# Designing a nanobody against a diguanylate cyclase

The target is a diguanylate cyclase from Pseudomonadota, possibly a single domain of it: MNRTEQFRLLAKYNEWMNLKLYEAAASLPAEARQAERGAFFGSLHGTLQHIVAADTIWLRRFGSHARFADVLADCTALPQPPSLQGEEMEFEAMRARRVFLDRQILQWTDALGEDDLDQTLQYRSMNGSPGSRPMDGLLLHFFNHQTHHRGQATTLLSQAGADVGATDLLILVADI

The starting nanobody, numbered sequentially rather than by an antibody scheme: EVQLVESGGGLVQAGGSLRLSCVASGIGARIILMAWYRQPPGNERDWVATIYQDWINYADSVKGRFTVSRDNAKNTLYLQMNSLEPEDTATYYCWDLLKKIWGQGTLVTVSS

This is the structural model for those sequences.
């Protein structure tokens, strides 16, 4: 499995998990999603909102690269999130945004070539500091960051009594 | 600038039907991720339905009675409302979730 195939697998895992997380979250009352539980971003809702904000920030950065400007045009057209917490979104709007982002990520990773992964991305952090990093490392960060915070979200869902089901990436790895 | 204009609202008796339209216009007008919301008199705005490509999601209160659709060539979003109930009385808004643009709203009144 080469690097582009690995990132396509991670994009599929990302969508598969997000559909299950949001279905489980939708089964809860709004109050349970919004309840302060001491998580890093406070609540289940705050955790999901952060992932959307971080993904939006990164997809806008990736789309600023000329190679990805066309395939990510609809992402770069999104407003910059005001903070790492993201803008306040009601749950169904956030769910719809999540579906949009996941399909954008899938079409983006389908368009990746190995040469694209050797590129360097120039970008600015939220505080304006310049960044310059290898594309393949940034894609690793992008998907790893989502999985990290999804782990926080699945814990919050389980504590609230919602069942996410299977979470193993292994399920999507072909059995040869 | 992109603008959204709803139409098709009016007075209808319970059990009746209405079809709402939302036309997107202006430079760069392209419907991608769209929703219908409604605001009952004296109440907060409620989500009704969302459409993105083949993904469609409905509020439980309208599922089976309302159908959202779109015509990309006309940049038009539709809401077909069947088996209307008095609780469906509201101003209906279309919402572009990506551009964060609301339409002006169209009033639907369902009489008993």
């Amino acid at each position: 499995m080469n690097r582009t195939e690995q990132f396509r697998l991670l994009a599929k895992y990302n969508e598969w998990m997000n559909l299950k997380l949001y279905e489980a979250a939708a089964s809860l009352p709004a109050e349970a999603r919004q309840a302060e539980r001491g998580a890093f971003f406070g609540s289940l809702h705050g955790t999901l909102q952060h992932i959307v904000a971080a993904d939006t920030i990164w997809l806008r950065r990736f789309g600023s690269h000329a190679r990805f400007a066309d395939v990510l045009a609809d992402c770069t057209a999104l407003p910059q999130p005001p903070s790492l917490q993201g803008e306040e979104m009601e749950f169904e709007a956030m769910r719809a945004r999540r579906v949009f982002l996941d399909r954008q990520i899938l079409q983006w990773t389908d368009a990746l070539g190995e040469d694209d992964l050797d590129q360097t991305l120039q970008y600015r952090s939220m505080n304006g500091s310049p960044g310059s990093r290898p594309m393949d490392g940034l894609l690793l960060h992008f998907f790893n960051h989502q999985t990290h915070h999804r782990g926080q979200a699945t814990t919050l869902l389980s504590q609230a009594g919602a069942d996410v089901g299977a979470t193993d990436l292994l399920i999507l790895v072909a059995d040869i | 600038e992109v603008q959204l204009v709803e139409s098709g609202g009016g007075l209808v008796q319970a059990g009746g039907s209405l079809r709402l339209s939302c036309v997107a216009s202006g430079i760069g007008a392209r419907i991608i991720l769209m929703a219908w919301y409604r605001q009952p008199p004296g109440n907060e705005r409620d989500w009704v339905a969302t459409i993105y490509q083949d993904w469609i999601n409905y509020a439980d209160s309208v599922k089976g009675r309302f159908t959202v659709s779109r015509d990309n060539a006309k940049n038009t979003l539709y809401l077909q409302m069947n088996s209307l109930e008095p609780e469906d009385t509201a101003t209906y808004y279309c919402w572009d979730l990506l551009k964060k643009i609301w339409g002006q709203g169209t009033l639907v009144t369902v009489s008993s």

Every structure here, and every gain, loss or lack of change in binding, is estimated by computation rather than measured.

1. What happens with p.Leu33Gln and p.Tyr52Ile, taking the starting nanobody as the baseline? Binder Leu33, in CDR1, rests on target Ala96, while binder Tyr52, in CDR2, lies against target Val99, Phe100 and Arg103. The calculation strongly disfavors the pair, and no reliable binding position emerges. A polar amide and the loss of a broad aromatic ring could each be a poor match for this largely nonpolar helical surface.

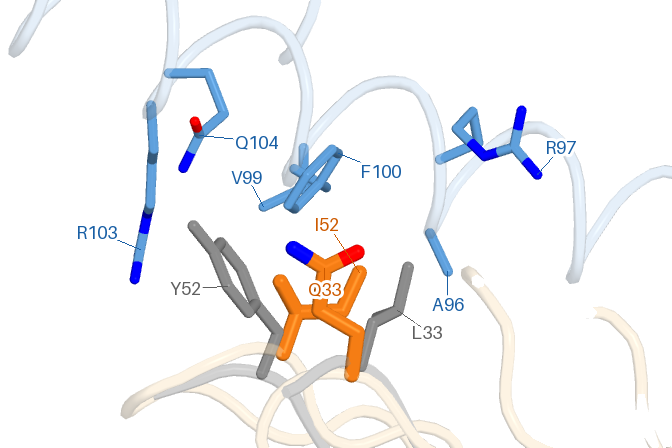
p.Tyr52Ile and p.Leu33Gln, laid onto the earlier design's pose near target Ala96, Val99, Phe100 and Arg103, with old side chains gray, new ones orange and target residues blue. Only one of the repeated predictions is pictured each time, with dashes for its possible hydrogen bonds; a bond that most other predictions lack is treated as absent in the text.

2. How does CDR2 respond to p.Gln53Glu and p.Asn57Thr? Binder Gln53 hydrogen-bonds to target Arg103, and binder Asn57 to target Glu92. Predicted binding is weaker. Glu53 forms a salt bridge with Arg103 and binder Trp55 gains contact with target Arg95, but Thr57 has no lasting partner. The lost bond at position 57 may outweigh these gains, although the two changes are not separated.

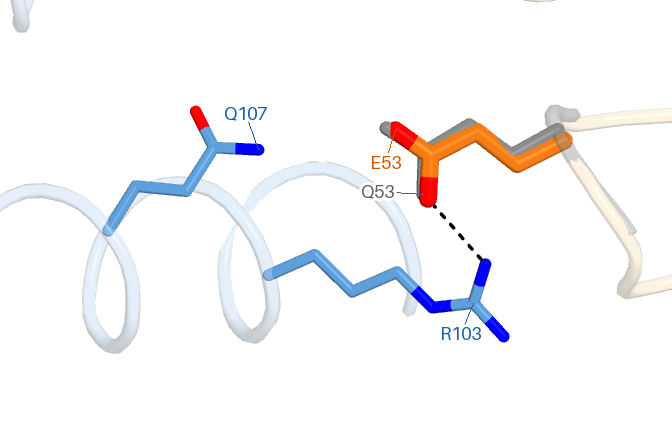
p.Gln53Glu beside target Arg103 and Gln107.

3. What comes of p.Arg30Lys, p.Trp55Val and p.Leu97Met, one in each CDR? Binder Arg30 forms a salt bridge with target Asp74, and binder Trp55 covers target Ala96 and Val99. Binder Leu97 touches target Ala93 and makes a backbone hydrogen bond to target Arg97. This design is heavily disfavored by the calculation, which cannot place it with confidence. Lysine keeps the charge and methionine stays nonpolar, so losing the large indole ring is the likeliest cause, though any of the three could contribute.

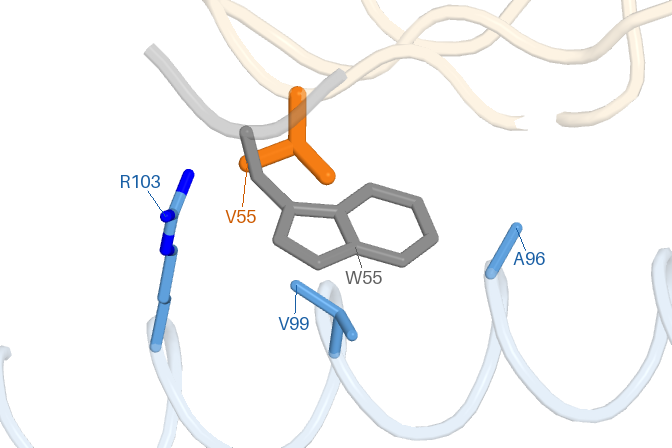
p.Trp55Val with target Ala96, Val99 and Arg103.

4. Does p.Leu98Ile, a swap between isomers in CDR3, make a difference? Binder Leu98 sits against target Leu78 and Phe100. The calculation disfavors the change. Ile98 keeps both partners and adds target Ala77, so the contacts alone do not explain the loss. Isoleucine branches closer to the backbone, which may fit less comfortably between the target's loop and helix.

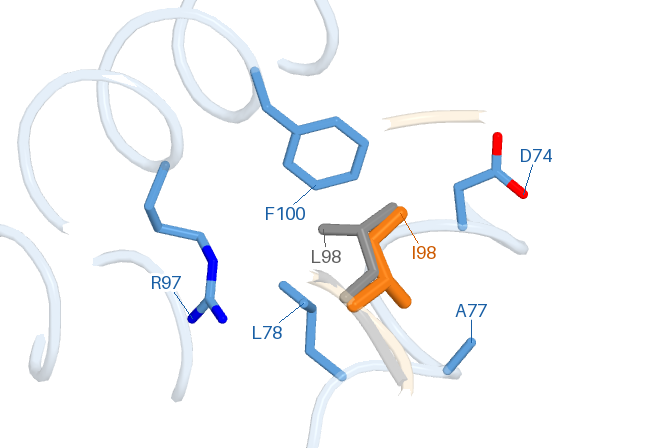
p.Leu98Ile among target Ala77, Leu78 and Phe100.

5. What is the effect of p.Arg30Ser with p.Lys100Arg? Binder Arg30, in CDR1, and Lys100, in CDR3, form salt bridges with target Asp74 and Glu87, respectively. The result is weaker predicted binding. Arg100 preserves the bridge to Glu87 and also touches target Pro79, whereas Ser30 makes no consistent contact. Serine is short and uncharged, so the missing bridge to Asp74 is a plausible cause.

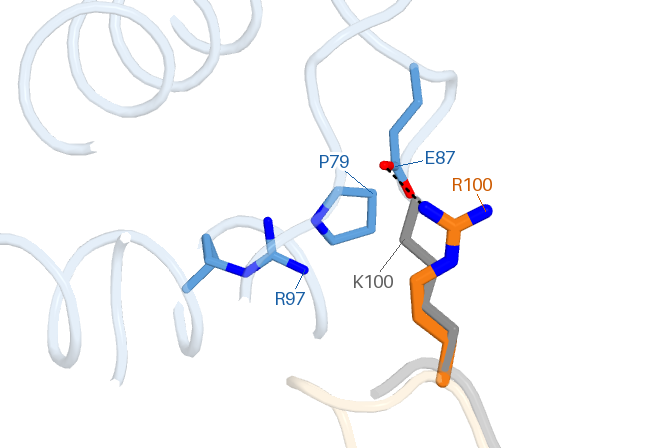
p.Lys100Arg near target Pro79, Glu87 and Arg97.

6. How do p.Asn57Gly, p.Leu97Ile and p.Leu98Phe fare together? In the baseline, binder Asn57 bonds to target Glu92, binder Leu97 meets target Ala93 and Arg97, and binder Leu98 meets target Leu78 and Phe100. Predicted binding is much weaker. Gly57 loses its hold on the target, Ile97 keeps the old contacts, and Phe98 adds target Asp74 and Ala77 to those of leucine. The bulky ring may crowd its site, or the missing side chain at 57 may matter more.

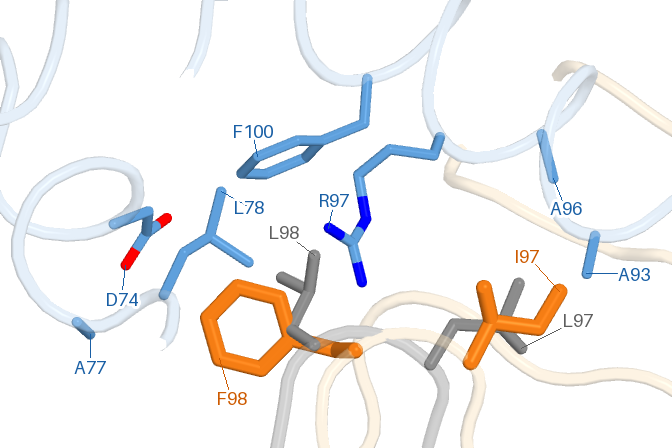
p.Leu98Phe and p.Leu97Ile with target Asp74, Ala77, Leu78, Ala93, Arg97 and Phe100.

7. What does p.Ile56Lys do alongside p.Leu97Ile? Binder Ile56, in CDR2, has no regular contact with the target, while binder Leu97 touches target Ala93 and bonds through its backbone to target Arg97. The calculation favors this design, and both changes enter the baseline. Lys56 also stays clear of the target, and Ile97 keeps Ala93 but loses the hydrogen bond. These contacts offer no explanation for the gain, and neither change can claim it alone.

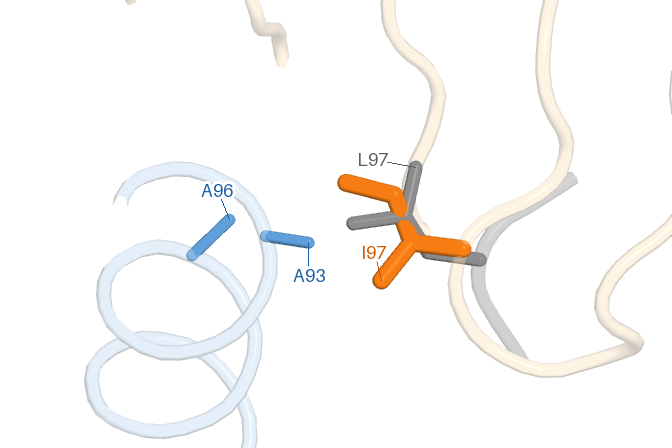
p.Leu97Ile next to target Ala93 and Ala96.

8. Where does p.Leu98Val lead? In the new baseline, binder Leu98 nestles against target Leu78, Arg97 and Phe100. The change is strongly disfavored by the calculation. Val98 touches target Ala77, Leu78 and Phe100 but no longer Arg97, and binder Leu33 picks up target Phe100. Valine branches early, as isoleucine does, and is also smaller. The two results suggest that this site depends on both the shape and the reach of leucine.

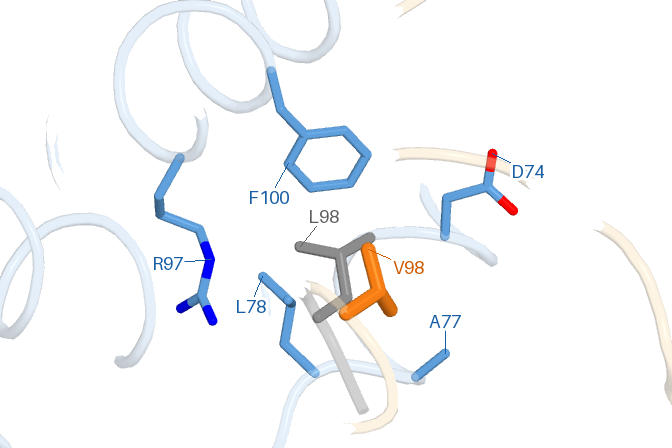
p.Leu98Val among target Ala77, Leu78, Arg97 and Phe100.

9. What does p.Asn57Thr do on its own? Binder Asn57 still hydrogen-bonds to target Glu92. Predicted binding weakens. Thr57 only grazes target Glu92 and Arg95, and binder Ile32 loses a contact with target Asp74. Threonine's hydroxyl probably sits too near the backbone to engage either charged residue well. This change could therefore account for the loss in design 2.

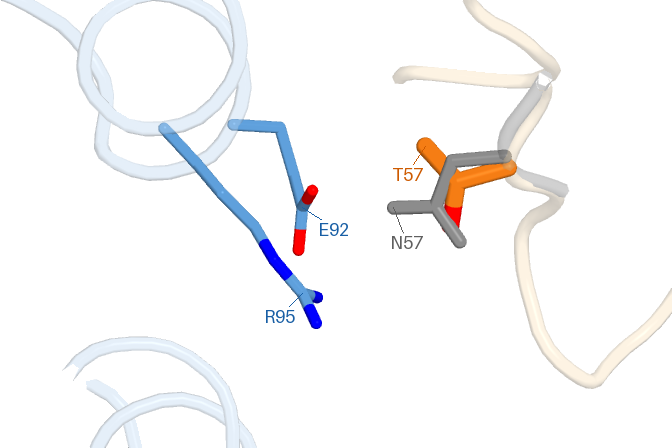
p.Asn57Thr facing target Glu92 and Arg95.

10. What follows from p.Arg30Leu, p.Tyr52Asp and p.Ile97Phe? Binder Arg30 pairs with target Asp74, and binder Ile97 touches target Ala93. Binder Tyr52 lies over target Val99, Phe100 and Arg103, and in this baseline also hydrogen-bonds to target Gln104. Predicted binding falls steeply, leaving no dependable model of the complex. The design removes a salt bridge, puts a charge beside nonpolar residues and adds bulk against Ala93. Any of these might be responsible.

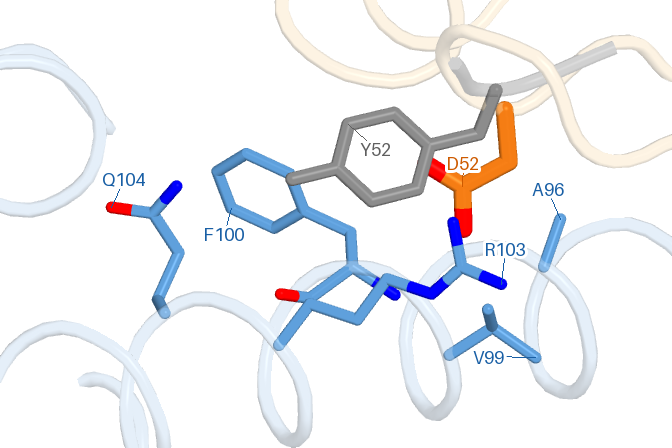
p.Tyr52Asp, laid onto the earlier design's pose near target Val99, Phe100, Arg103 and Gln104.

11. How does the combination of p.Asn57Asp, p.Ile97Leu and p.Lys100Ala turn out? Binder Asn57 bonds to target Glu92, binder Ile97 touches target Ala93, and binder Lys100 lies against target Glu87 in a salt bridge. Predicted binding is stronger, and the baseline takes all three changes while keeping Lys56. Asp57 forms a salt bridge with target Arg95, and Leu97 recovers the backbone bond to target Arg97. Ala100 has no stable contact, and binder Ile32 lets go of target Asp74. The new charge pair is a reasonable source of the gain, but it is not tested alone. The bridge to Glu87 appears dispensable in this setting.

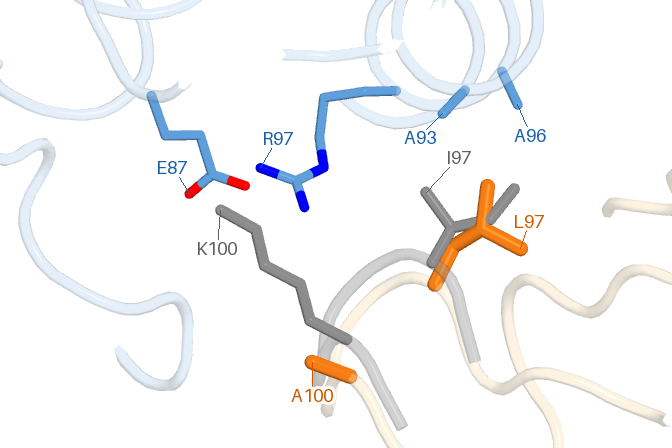
p.Ile97Leu and p.Lys100Ala with target Glu87, Ala93 and Arg97.

12. What happens when p.Trp55Val is the only change? Binder Trp55 now spans target Arg95, Ala96 and Val99. The calculation disfavors it by a wide margin and finds no convincing placement for the nanobody. Valine presumably cannot cover the stretch of helix that the flat indole ring does. This loss alone could be enough to explain design 3.

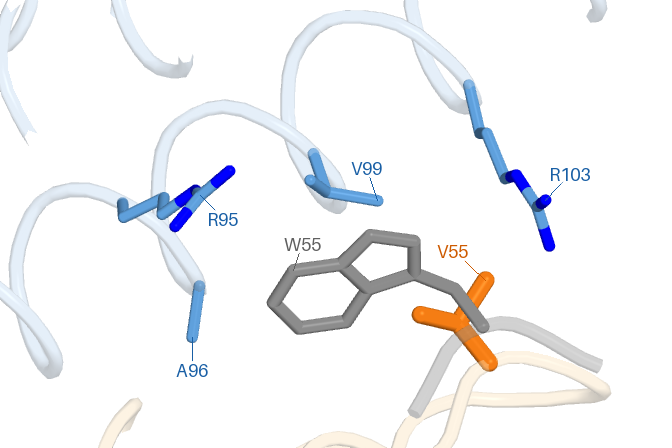
p.Trp55Val with target Arg95, Ala96 and Val99.

13. What is the outcome of p.Arg30Gly with p.Tyr52Leu? Binder Arg30 bridges to target Asp74, and binder Tyr52 contacts target Val99, Phe100 and Arg103. Predicted binding is far weaker, and the binding position is again uncertain. Leucine is nonpolar but lacks tyrosine's flat face and hydroxyl, and glycine cannot make a salt bridge. Isoleucine, aspartate and leucine at 52 all accompany large losses, which points to a need for the ring, although each comes with other changes.

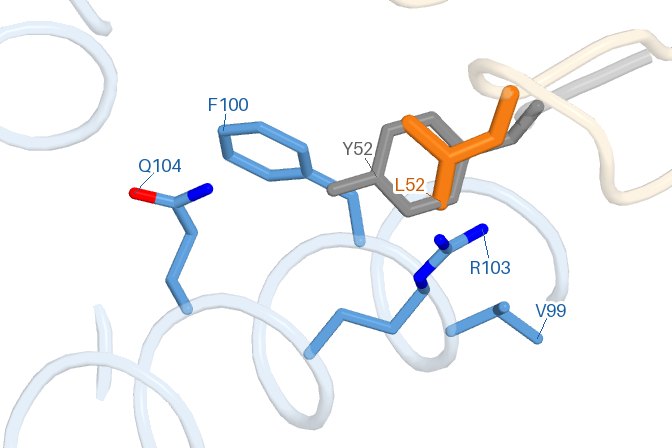
p.Tyr52Leu beside target Val99, Phe100, Arg103 and Gln104.

14. What does p.Leu33Val bring to CDR1? Binder Leu33 rests on target Ala96. The change is favored by the calculation and joins the baseline. Val33 contacts target Phe100 instead, and binder Leu97 trades its backbone bond to target Arg97 for side-by-side contact with that residue. A compact nonpolar side chain may let the binder's loops settle more snugly against the helix.

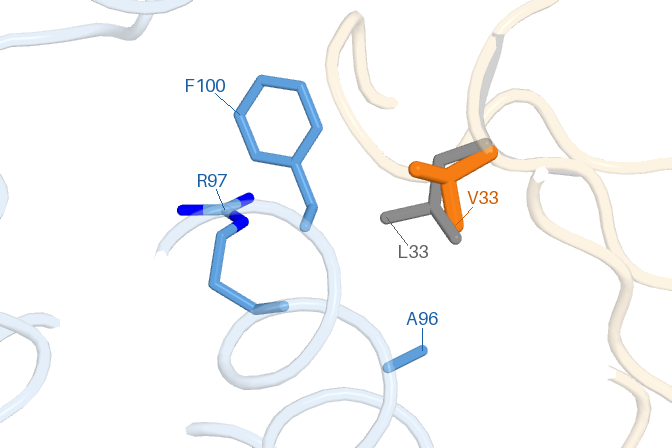
p.Leu33Val near target Ala96, Arg97 and Phe100.

15. How do p.Val33Leu and p.Gln53Lys compare with this baseline? Binder Val33 touches target Phe100, and binder Gln53 hydrogen-bonds to target Arg103. The pair gives much weaker predicted binding. Leu33 returns to target Ala96, binder Leu97 reverts to its backbone bond with target Arg97, and binder Trp55 loses target Arg95. Lys53 merely brushes target Arg103 and Gln107. Undoing the previous gain probably explains part of the drop, and a positive charge beside Arg103 may explain the rest.

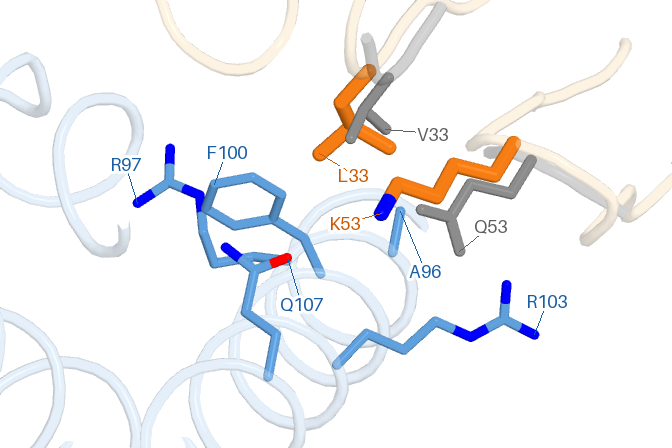
p.Val33Leu and p.Gln53Lys with target Ala96, Phe100, Arg103 and Gln107.

16. What results from p.Val33Phe? The baseline's Val33 lies against the ring of target Phe100. The calculation sharply disfavors this design and yields no trustworthy arrangement of the two proteins. Aromatic rings can stack well when there is room, but valine's advantage over leucine suggests that space is tight here. Phenylalanine probably does not fit.

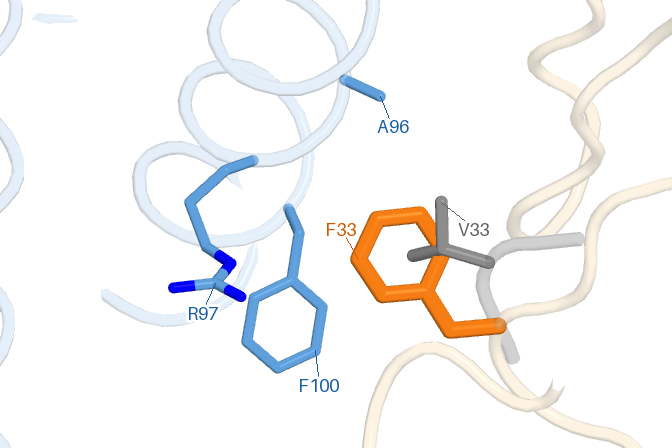
p.Val33Phe with target Ala96, Arg97 and Phe100.

17. What about p.Val33Pro? The residue replaced is again binder Val33, the neighbor of target Phe100. Predicted binding comes out weaker. Pro33 still touches Phe100, but binder Ile32 loses its contact with that ring and binder Leu97 loses its contact with target Arg97. Proline is close to valine in size, so its rigid backbone and missing amide hydrogen may be what disturbs the surrounding fit.

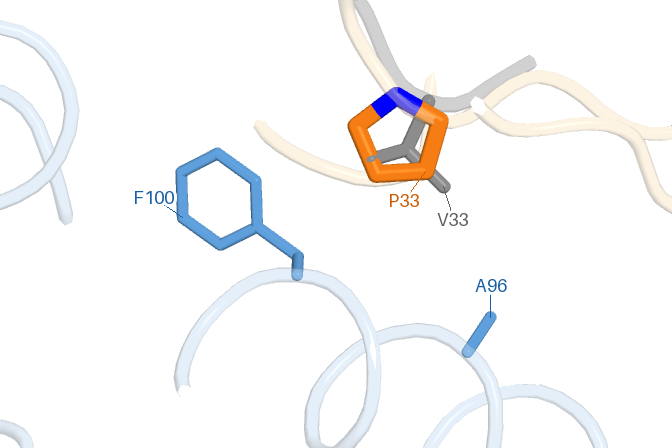
p.Val33Pro beside target Ala96 and Phe100.

The best design overall is design 14, which differs from the start by p.Leu33Val, p.Ile56Lys, p.Asn57Asp and p.Lys100Ala. Its predicted binding is much stronger than that of the starting nanobody, and its interface is modelled with confidence.

Its sequence is: EVQLVESGGGLVQAGGSLRLSCVASGIGARIIVMAWYRQPPGNERDWVATIYQDWKDYADSVKGRFTVSRDNAKNTLYLQMNSLEPEDTATYYCWDLLKAIWGQGTLVTVSS

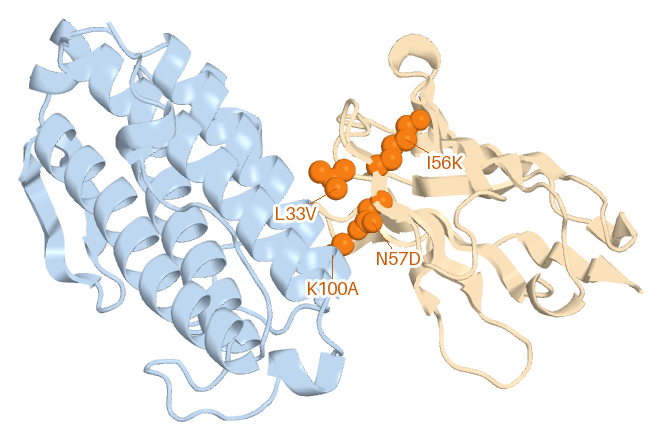
The whole final complex, with the target pale blue, the binder pale orange and the side chains that differ from the start as orange spheres.

The predictions favor a binder that covers the target helix from Glu92 to Arg103 with closely fitted nonpolar side chains. Binder Trp55 supplies a large ring over target Arg95, Ala96 and Val99, and binder Tyr52 another over target Val99, Phe100 and Arg103. Target Phe100 also meets binder Ile32, Val33 and Leu98. Position 33 does best with compact valine, and position 98 with leucine, which also reaches target Leu78 and Arg97. Binder Trp47 covers target Glu92, and binder Trp95 and Leu97 cover target Ala93, with isoleucine apparently tolerated at 97.

Around this core, the predictions favor complementary polar groups: binder Arg30 for target Asp74, binder Asp57 for target Arg95, and binder Gln53 and Asp54 for target Arg103. This evidence is less direct, since it comes from combined changes or modelled contacts alone. Binder positions 56 and 100 seem to need no direct contact.

The calculations argue against shrinking the rings at binder positions 52 and 55, placing phenylalanine or proline at 33, replacing leucine at 98, using threonine at 57, or bringing a positive charge up to target Arg103. Additional contacts do not guarantee stronger predicted binding, and on this surface the shape of a side chain appears to matter more than how many residues it touches.